# A nanobody interface on a DUF861 protein

The binder covers a stretch of strands and adjoining loops on a DUF861 domain-containing protein from a Methylococcales bacterium. Along this surface, the strands present tryptophan and tyrosine rings, while the loops carry acidic side chains and another tyrosine.

Target sequence: MSKITIEHNPSEERLNELGVSSWEIWEKEISKFPIDFDETECAYVLDGEILVTPKGEEPVRIVAGDLVSFHAGLDSQWEVVKPLRKHYSYAFPNGI

The binder is a nanobody (VHH) that meets the target with all three CDR loops and part of its framework.

Starting design: EVQLVESGGGLVQAGGSLRLSCVASGITDGLKSMAWYRQPPGNERDWVATIQLDITRYADSVKGRFTVSRDNAKNTLYLQMNSLEPEDTATYYCWDRHHLIWGQGTLVTVSS

Predicted structure:
């Protein structure tokens, strides 16, 4: 089962129902770094582009407008290819 | 530049309590997403608790015994540990998810 779930361009109504506008914002410049997720993080990308490569798997491209769950147990390498700005939340332990 | 310093560790008998503190310096907008981890001797670092806005989450092994909280006026994260057991013995680290910074750790030893 994939450790990364992506919902592309969800409706404004769906984002409002999830409360995305109240989630914290995280920004990251062009860079490469590992992130291992011990908890599920849900994120909505406002701007930018990243490649997230799960250990032993192919890279997953994530861009502005993507609503993403990085599920608990994901060990990954991140590459920020365009400066990233995203909302993020740990309120959804099983993903969205 | 953000730095995290833990304190409050020590030796305590089983059934006792400790309160750990993690003071963040270089923070201007208050604490964001923060977590506590612990590393038992000779073992991997394990997630303990998370606080983000009003949301708190705990590992099953500590639910009902540990409470994470924060004081944004002091840029300080707390972990209240009650009903301590020998298996809680570990070096406890705070983790700032927003800045991707670890503290240096504080040792907690729980004797039987």
């Amino acid at each position: 089962m994939s450790k990364i779930t992506i919902e592309h361009n969800p409706s404004e109504e769906r984002l409002n129902e999830l409360g995305v506008s109240s989630w914290e914002i995280w920004e990251k410049e062009i860079s490469k770094f590992p992130i291992d997720f011990d908890e599920t993080e849900c994120a909505y990308v406002l701007d930018g582009e990243i490649l997230v490569t799960p250990k032993g798997e192919e890279p997953v491209r994530i861009v502005a407008g993507d609503l993403v769950s990085f599920h608990a147990g994901l060990d990954s390498q991140w590459e920020v290819v365009k400066p990233l700005r995203k909302h993020y939340s740990y309120a959804f332990p099983n993903g969205i | 530049e953000v730095q995290l310093v833990e304190s409050g560790g020590g030796l305590v008998q089983a059934g006792g309590s400790l309160r750990l503190s993690c003071v963040a310096s270089g923070i201007t907008d208050g604490l964001k997403s923060m977590a506590w981890y612990r590393q038992p001797p000779g073992n991997e670092r394990d997630w303990v608790a998370t606080i983000q806005l009003d949301i708190t989450r705990y590992a099953d092994s500590v639910k009902g015994r540990f409470t994470v909280s924060r004081d944004n006026a002091k840029n300080t994260l707390y972990l209240q540990m009650n009903s301590l057991e020998p298996e809680d013995t570990a070096t406890y680290y705070c983790w700032d998810r927003h800045h991707l910074i670890w503290g240096q750790g504080t040792l907690v030893t729980v004797s039987s």

Residues are numbered sequentially along each chain, without an antibody numbering scheme. Every structure and binding effect described here is predicted by computation, not measured. Each mutant is made from and compared with the parent sequence, meaning the best design so far, and its changes carry forward only if it is superior.

## CDR2 and CDR3 around target Glu39

R57K, in CDR2, is inferior to the starting design by the score. Binder Arg57 forms a salt bridge with target Glu39 and rests against Pro93, whereas the lysine mutant has no reliably predicted placement. Since lysine keeps the charge, arginine's longer reach or flat guanidinium group may matter here.

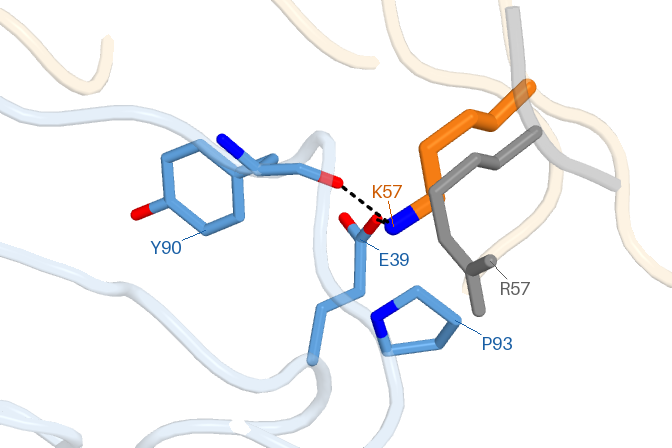
R57K, with the old side chain in gray, the new one in orange, and target Glu39, Tyr90 and Pro93 in blue. The close-ups each come from a single predicted structure, whose polar contacts are dashed; a bond that most other predictions lack is treated as absent in the text.

Combining R57E with L100G in CDR3 gives a mutant that is far inferior by the score. In the parent sequence, Arg57 pairs with target Glu39 and Leu100 lies against target Trp26. The mutant's contacts are uncertain. Glutamate could repel Glu39, and glycine removes a hydrophobic side chain, so either change could be responsible.

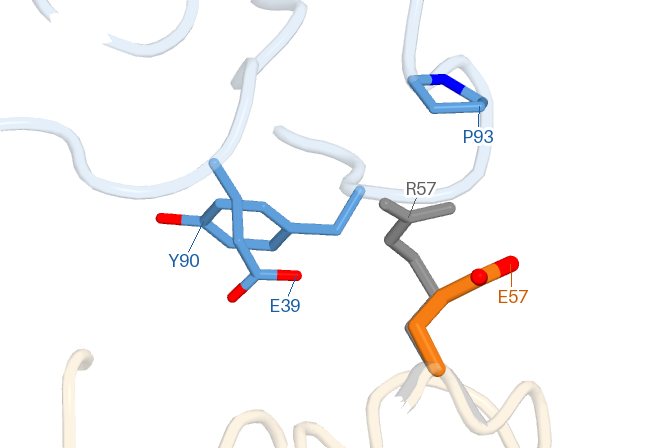
R57E overlaid on the parent pose, near target Glu39, Tyr90 and Pro93.

The CDR2 pair T50V and R57T is far inferior by the score. Binder Thr50 and Arg57 both engage target Glu39, through a hydrogen bond and a salt bridge respectively. Valine has no hydroxyl, and threonine is short and neutral. No dependable complex emerges, plausibly because Glu39 loses polar partners.

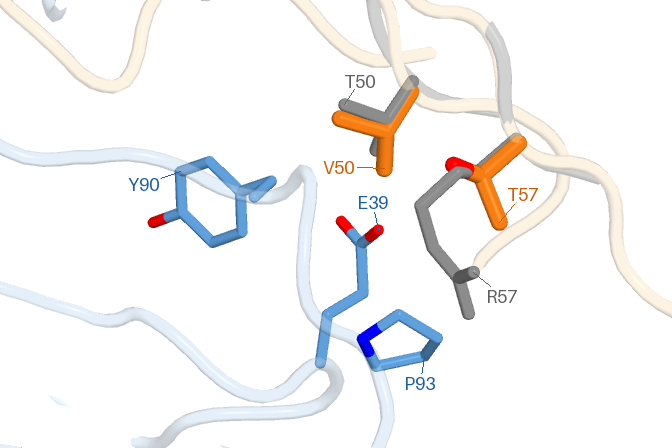
T50V and R57T superimposed on the parent pose, with target Glu39, Tyr90 and Pro93.

With I55V in CDR2 and R97Y in CDR3, the mutant is inferior by the score. Binder Ile55 touches target Ala91, while Arg97 forms a salt bridge with target Glu39 and both hydrogen-bonds to and lies against Tyr90. The changes trim a nonpolar side chain and remove a positive charge. Both could cost something, but the mutant's placement is too uncertain to say more.

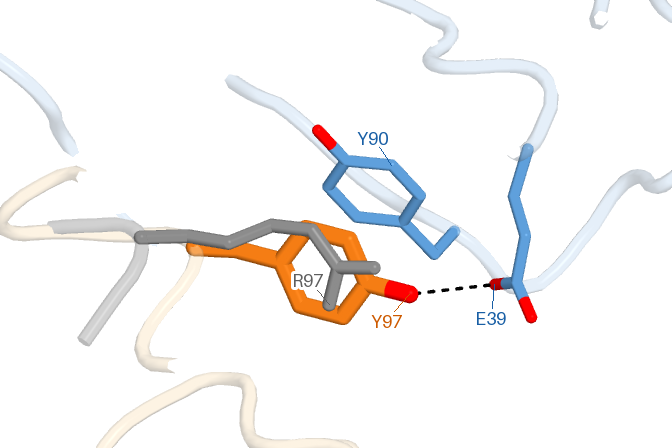
R97Y beside target Glu39 and Tyr90.

## The loops facing target Glu24 and Trp26

By the score, S33N in CDR1 together with H98S in CDR3 is far inferior. Binder Ser33 makes a backbone hydrogen bond to target Glu24 and sits against Tyr88. Binder His98 lies on target Trp26, with a backbone hydrogen bond to it, and also hydrogen-bonds to Tyr88. The mutant cannot be placed with confidence; asparagine may crowd position 33, or serine may leave Trp26 uncovered.

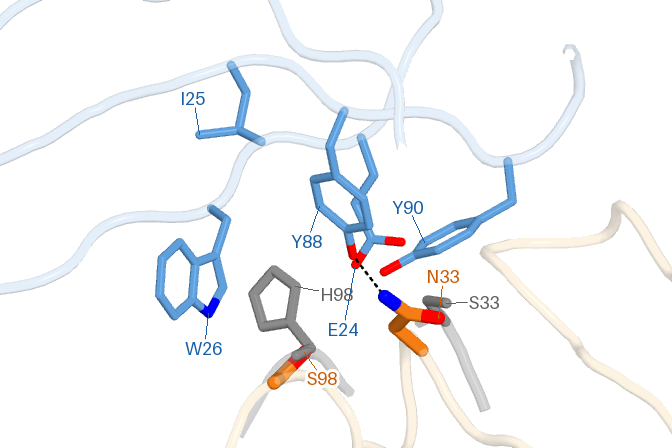
S33N and H98S among target Glu24, Ile25, Trp26, Tyr88 and Tyr90.

The CDR3 mutant carrying R97K and L100F is superior by the score and becomes the parent sequence. Lys97 keeps the salt bridge to target Glu39 and the packing against Tyr90, though arginine's hydrogen bond to Tyr90 is gone. Phe100 still touches target Trp26 and now reaches Ile35, and binder His98 gains packing against target Tyr88. Broader nonpolar contact is a plausible source of the gain, but neither change is tested alone.

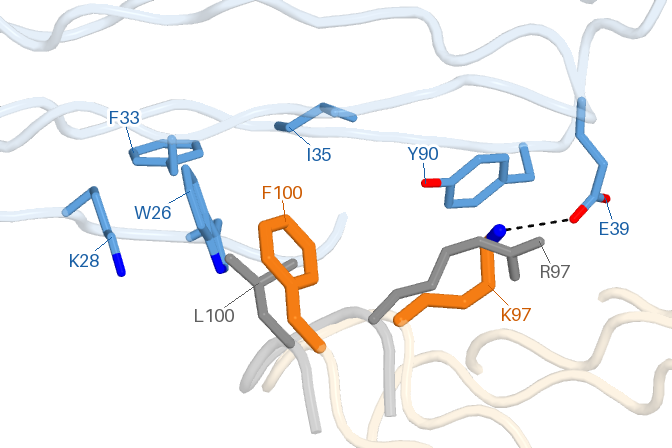
R97K and L100F with target Trp26, Lys28, Phe33, Ile35, Glu39 and Tyr90.

L53I in CDR2, made with F100S, is far inferior to this parent sequence by the score. Binder Leu53 leans on target Glu24, and Phe100 covers target Trp26 and Ile35. The mutant yields no trustworthy arrangement. A small polar serine seems poorly suited to that hydrophobic patch, although isoleucine's different branching could also contribute.

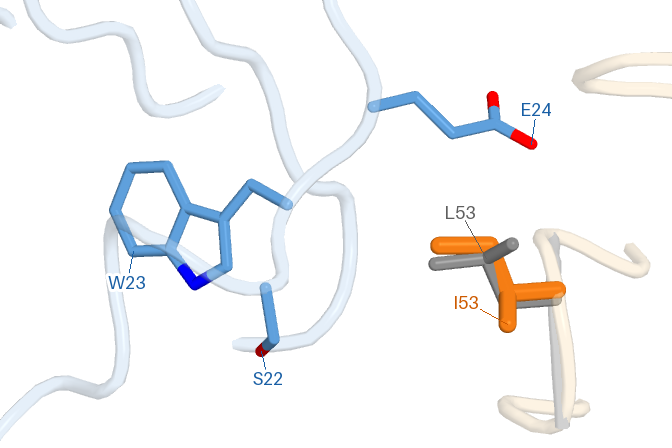
L53I next to target Ser22, Trp23 and Glu24.

Changes S33Q and R57F leave the design far inferior by the score. In the parent sequence, Ser33 sits at target Glu24 and Tyr88, and Arg57 is modelled touching only target Pro93. The new contacts cannot be read reliably. Glutamine may be too long for its site, and phenylalanine removes a positive charge near an acidic loop.

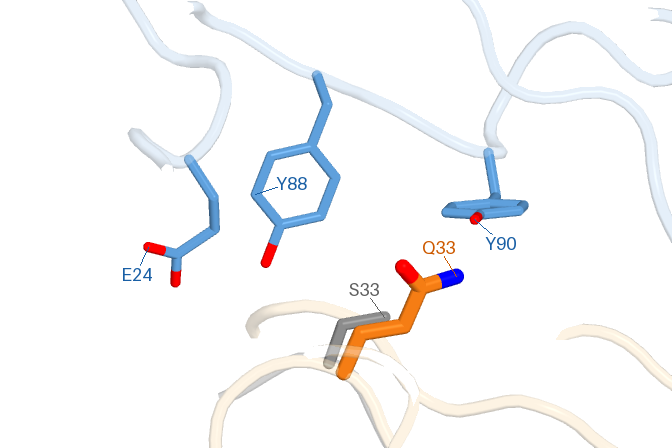
S33Q facing target Glu24, Tyr88 and Tyr90.

## The span from target Glu39 to Tyr88

K97L alone is far inferior by the score. Binder Lys97 offers a charged tip to target Glu39 and packs against Tyr90. Leucine could supply nonpolar packing but no salt bridge, and the mutant has no well-defined position on the target. This single change suggests that the charge is valuable, though leucine's branched shape may also fit badly.

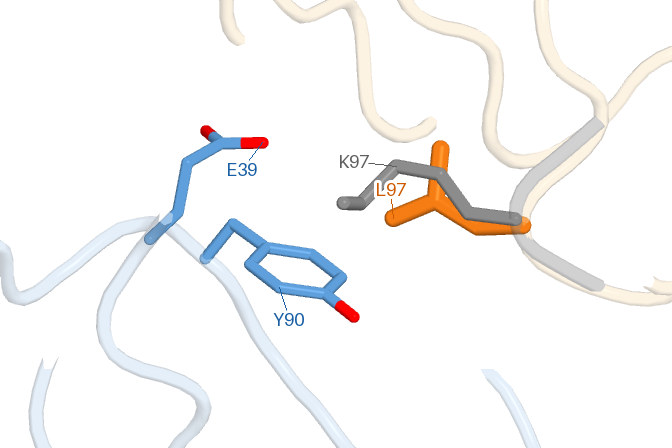
K97L laid over the parent pose, beside target Glu39 and Tyr90.

The single change S33Y also proves far inferior by the score. Binder Ser33 lies close enough to hydrogen-bond through the backbone to target Glu24 while touching Tyr88. With tyrosine there, no credible complex is predicted, probably because the ring needs more room than this close approach allows.

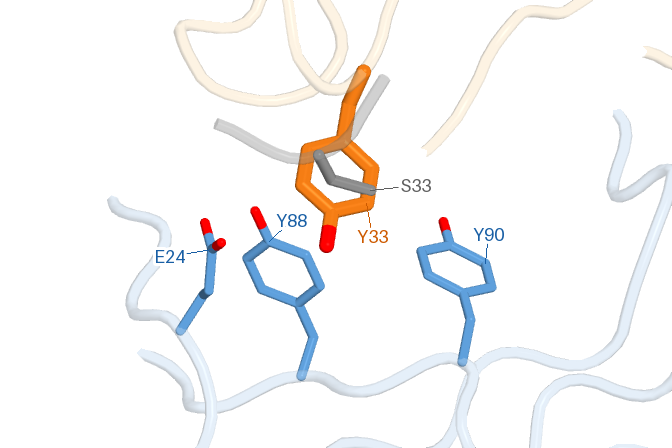
S33Y with target Glu24, Tyr88 and Tyr90.

A mutant with K97S and F100K is inferior by the score. Ser97 gives up target Glu39 and Tyr90 for a hydrogen bond to Asp38, and Lys100 leaves target Trp26 and Ile35 for a salt bridge with Asp75. Elsewhere, binder Arg57 gains contact with target Tyr90, and framework Tyr37 loses its hydrogen bond to target Asp38. The new polar contacts apparently do not repay the loss of the original salt bridge and hydrophobic packing.

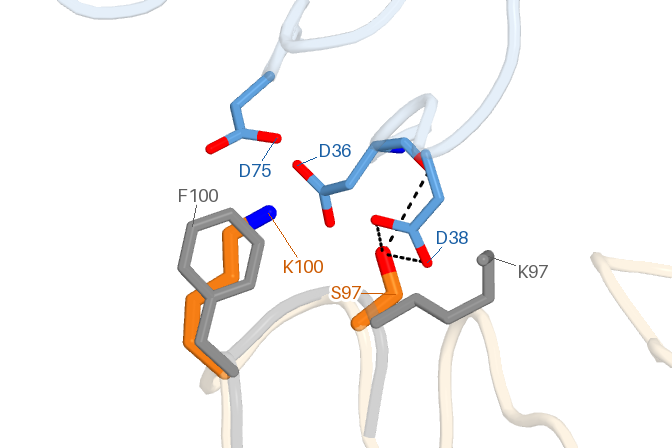
K97S and F100K near target Asp36, Asp38 and Asp75, with the old binder laid onto the new pose.

T50K, in CDR2, is far inferior by the score. Binder Thr50 sits against target Glu39 and hydrogen-bonds to it. Lysine could in principle pair with that glutamate, yet the mutant's docking is unresolved. The likely difficulty is length: a site that threonine already reaches across may have no room for lysine.

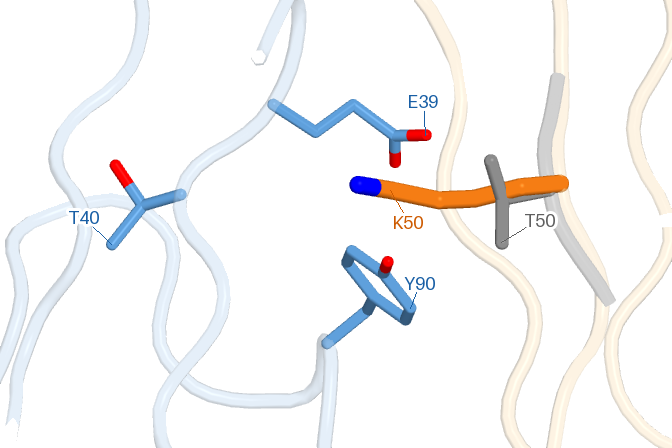
T50K overlaid on the parent pose, with target Glu39, Thr40 and Tyr90.

Together, S33R and H98N are far inferior by the score. Binder Ser33 and His98 both touch target Tyr88 and make backbone hydrogen bonds to Glu24 and Trp26 respectively. No firm placement is found for the mutant. Arginine's bulk fits the pattern of crowding at position 33, and asparagine lacks a ring to lay against Trp26, but their effects cannot be separated.

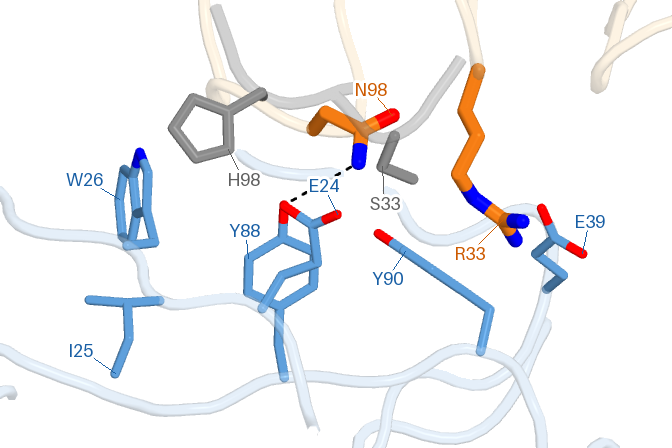
S33R and H98N amid target Glu24, Trp26, Glu39, Tyr88 and Tyr90.

By the score, the CDR2 mutant with Q52H and R57V is far inferior. Binder Gln52 hydrogen-bonds to target Glu24 and to the backbone of Tyr88 and Tyr90, and it touches Glu24 and Ser89; binder Arg57 rests on target Pro93. The mutant's geometry is uncertain. Histidine may be unable to reproduce the flexible amide's bonds, and valine has neither the reach nor the charge of arginine.

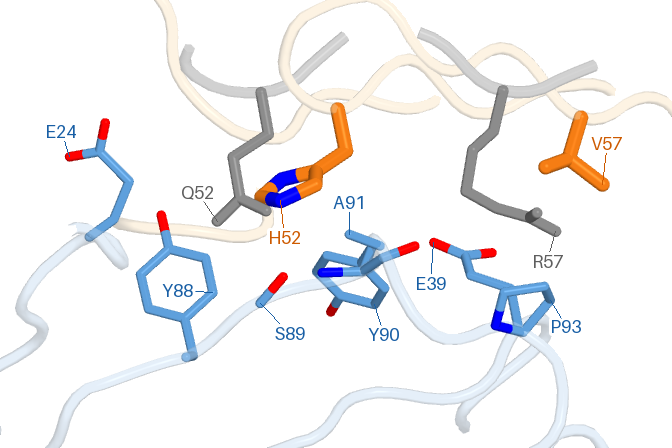
Q52H and R57V with target Glu24, Glu39, Tyr88, Ser89, Tyr90 and Pro93.

## CDR3 and CDR1 on the target's aromatic rings

H98Y is superior by the score, and the change is carried forward. Binder Tyr98 keeps histidine's backbone hydrogen bond and packing with target Trp26, but loses the hydrogen bond and packing with Tyr88. The larger ring may suit the tryptophan surface better, although the contacts themselves do not explain the gain.

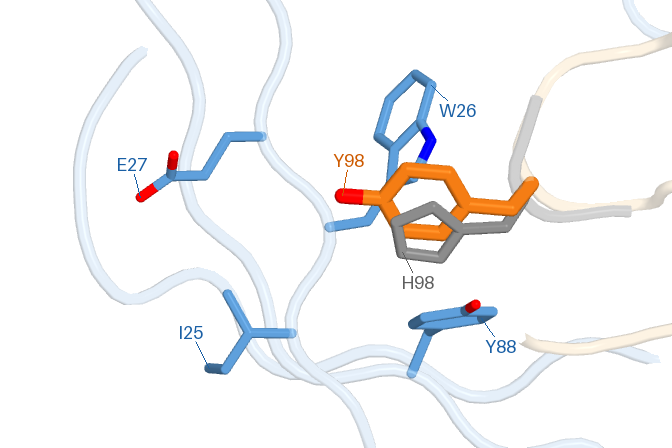
H98Y alongside target Ile25, Trp26, Glu27 and Tyr88.

Adding S33A and F100L gives a mutant that is superior by the score, and it becomes the parent sequence. Before the change, Ser33 touches and hydrogen-bonds to target Tyr88. Ala33 packs against both Tyr88 and Tyr90 and makes the backbone hydrogen bond to Glu24 seen in earlier designs. Binder position 100 returns to leucine, keeping target Ile35 and exchanging Trp26 for Phe33. A methyl group may suit the two tyrosine rings better than a hydroxyl does, but the gain belongs to the pair of changes.

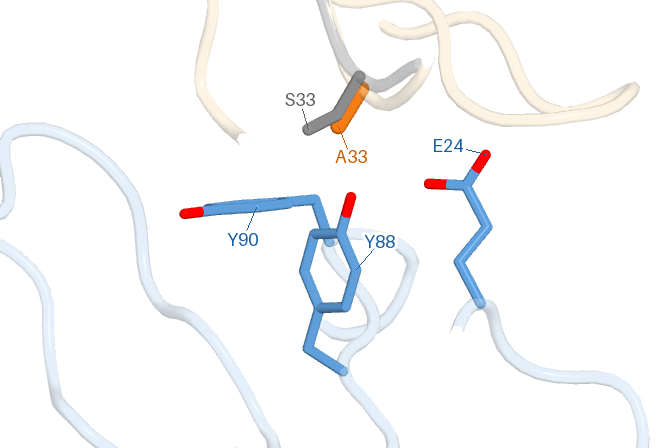
S33A next to target Glu24, Tyr88 and Tyr90.

The combination of A33S and L53F is far inferior by the score. Binder Ser33 keeps the backbone bond and adds hydrogen bonds to target Glu24 and Tyr88, but no longer touches Tyr90. Binder Phe53 rests on target Glu24, as leucine does. These contacts do not account for so large a drop. Serine is tolerated in earlier parent sequences, which casts suspicion on phenylalanine without isolating it.

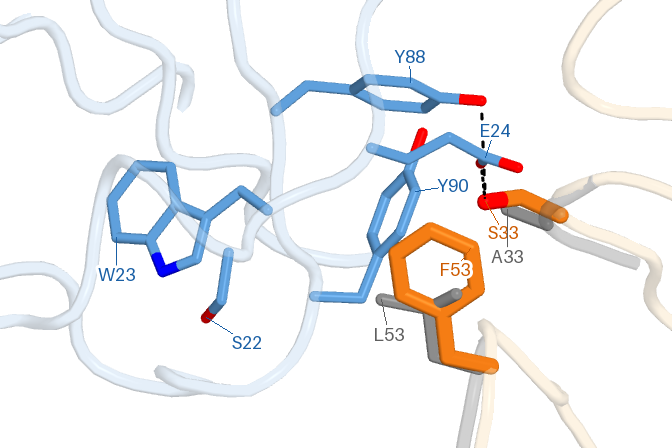
A33S and L53F with target Ser22, Trp23, Glu24, Tyr88 and Tyr90.

In CDR1, K32Y with A33L is far inferior by the score. Binder Lys32 lies along target Glu24, and Ala33 fits against target Tyr88 and Tyr90. The mutant has no convincing placement. Leucine may overfill position 33 despite being nonpolar, and tyrosine removes a positive charge beside Glu24.

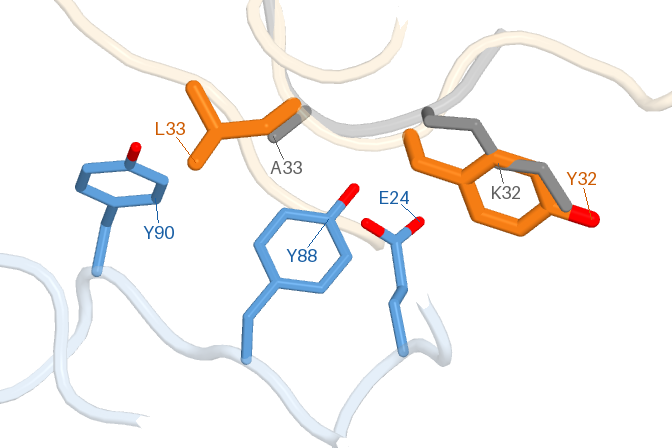
K32Y and A33L superimposed on the parent pose, near target Glu24, Tyr88 and Tyr90.

## The interface as a whole

The best design carries S33A, R97K and H98Y, with position 100 back at its original leucine. It is far superior to the starting design by the score, and its interface is predicted with confidence.

Final design: EVQLVESGGGLVQAGGSLRLSCVASGITDGLKAMAWYRQPPGNERDWVATIQLDITRYADSVKGRFTVSRDNAKNTLYLQMNSLEPEDTATYYCWDKYHLIWGQGTLVTVSS

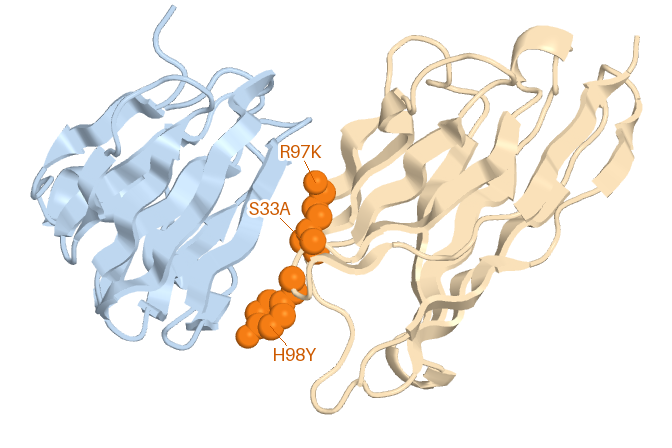
The whole final complex, with the target in pale blue, the binder in pale orange, and side chains that differ from the start as orange spheres.

The predictions favor a binder that surrounds target Glu39 with well-fitted polar partners: salt bridges from Arg57 and Lys97, and hydrogen bonds from Thr50 and framework Trp47. Binder Gln52 links target Glu24 to the backbone of Tyr88 and Tyr90. Binder Lys32 and Leu53 also rest on Glu24, while Tyr37 and Ile55 touch target Asp38 and Ala91 respectively, though none of these is tested alone.

On the target's aromatic surface, the predictions favor a very small residue at binder position 33, with alanine lying against Tyr88 and Tyr90. They favor a ring at binder position 98, where tyrosine meets target Trp26 and, in the final complex, Tyr88. Binder position 100 suits a hydrophobic leucine or phenylalanine near target Ile35.

For predicted binding, the changes to avoid are bulk at position 33, a long side chain at 50, replacement of Arg57, loss of the positive charge at 97, and small or polar residues at 100. The evidence at position 100 comes only from paired changes. On this surface, a complementary charge or an extra hydrogen bond appears to help only when the side chain also fits.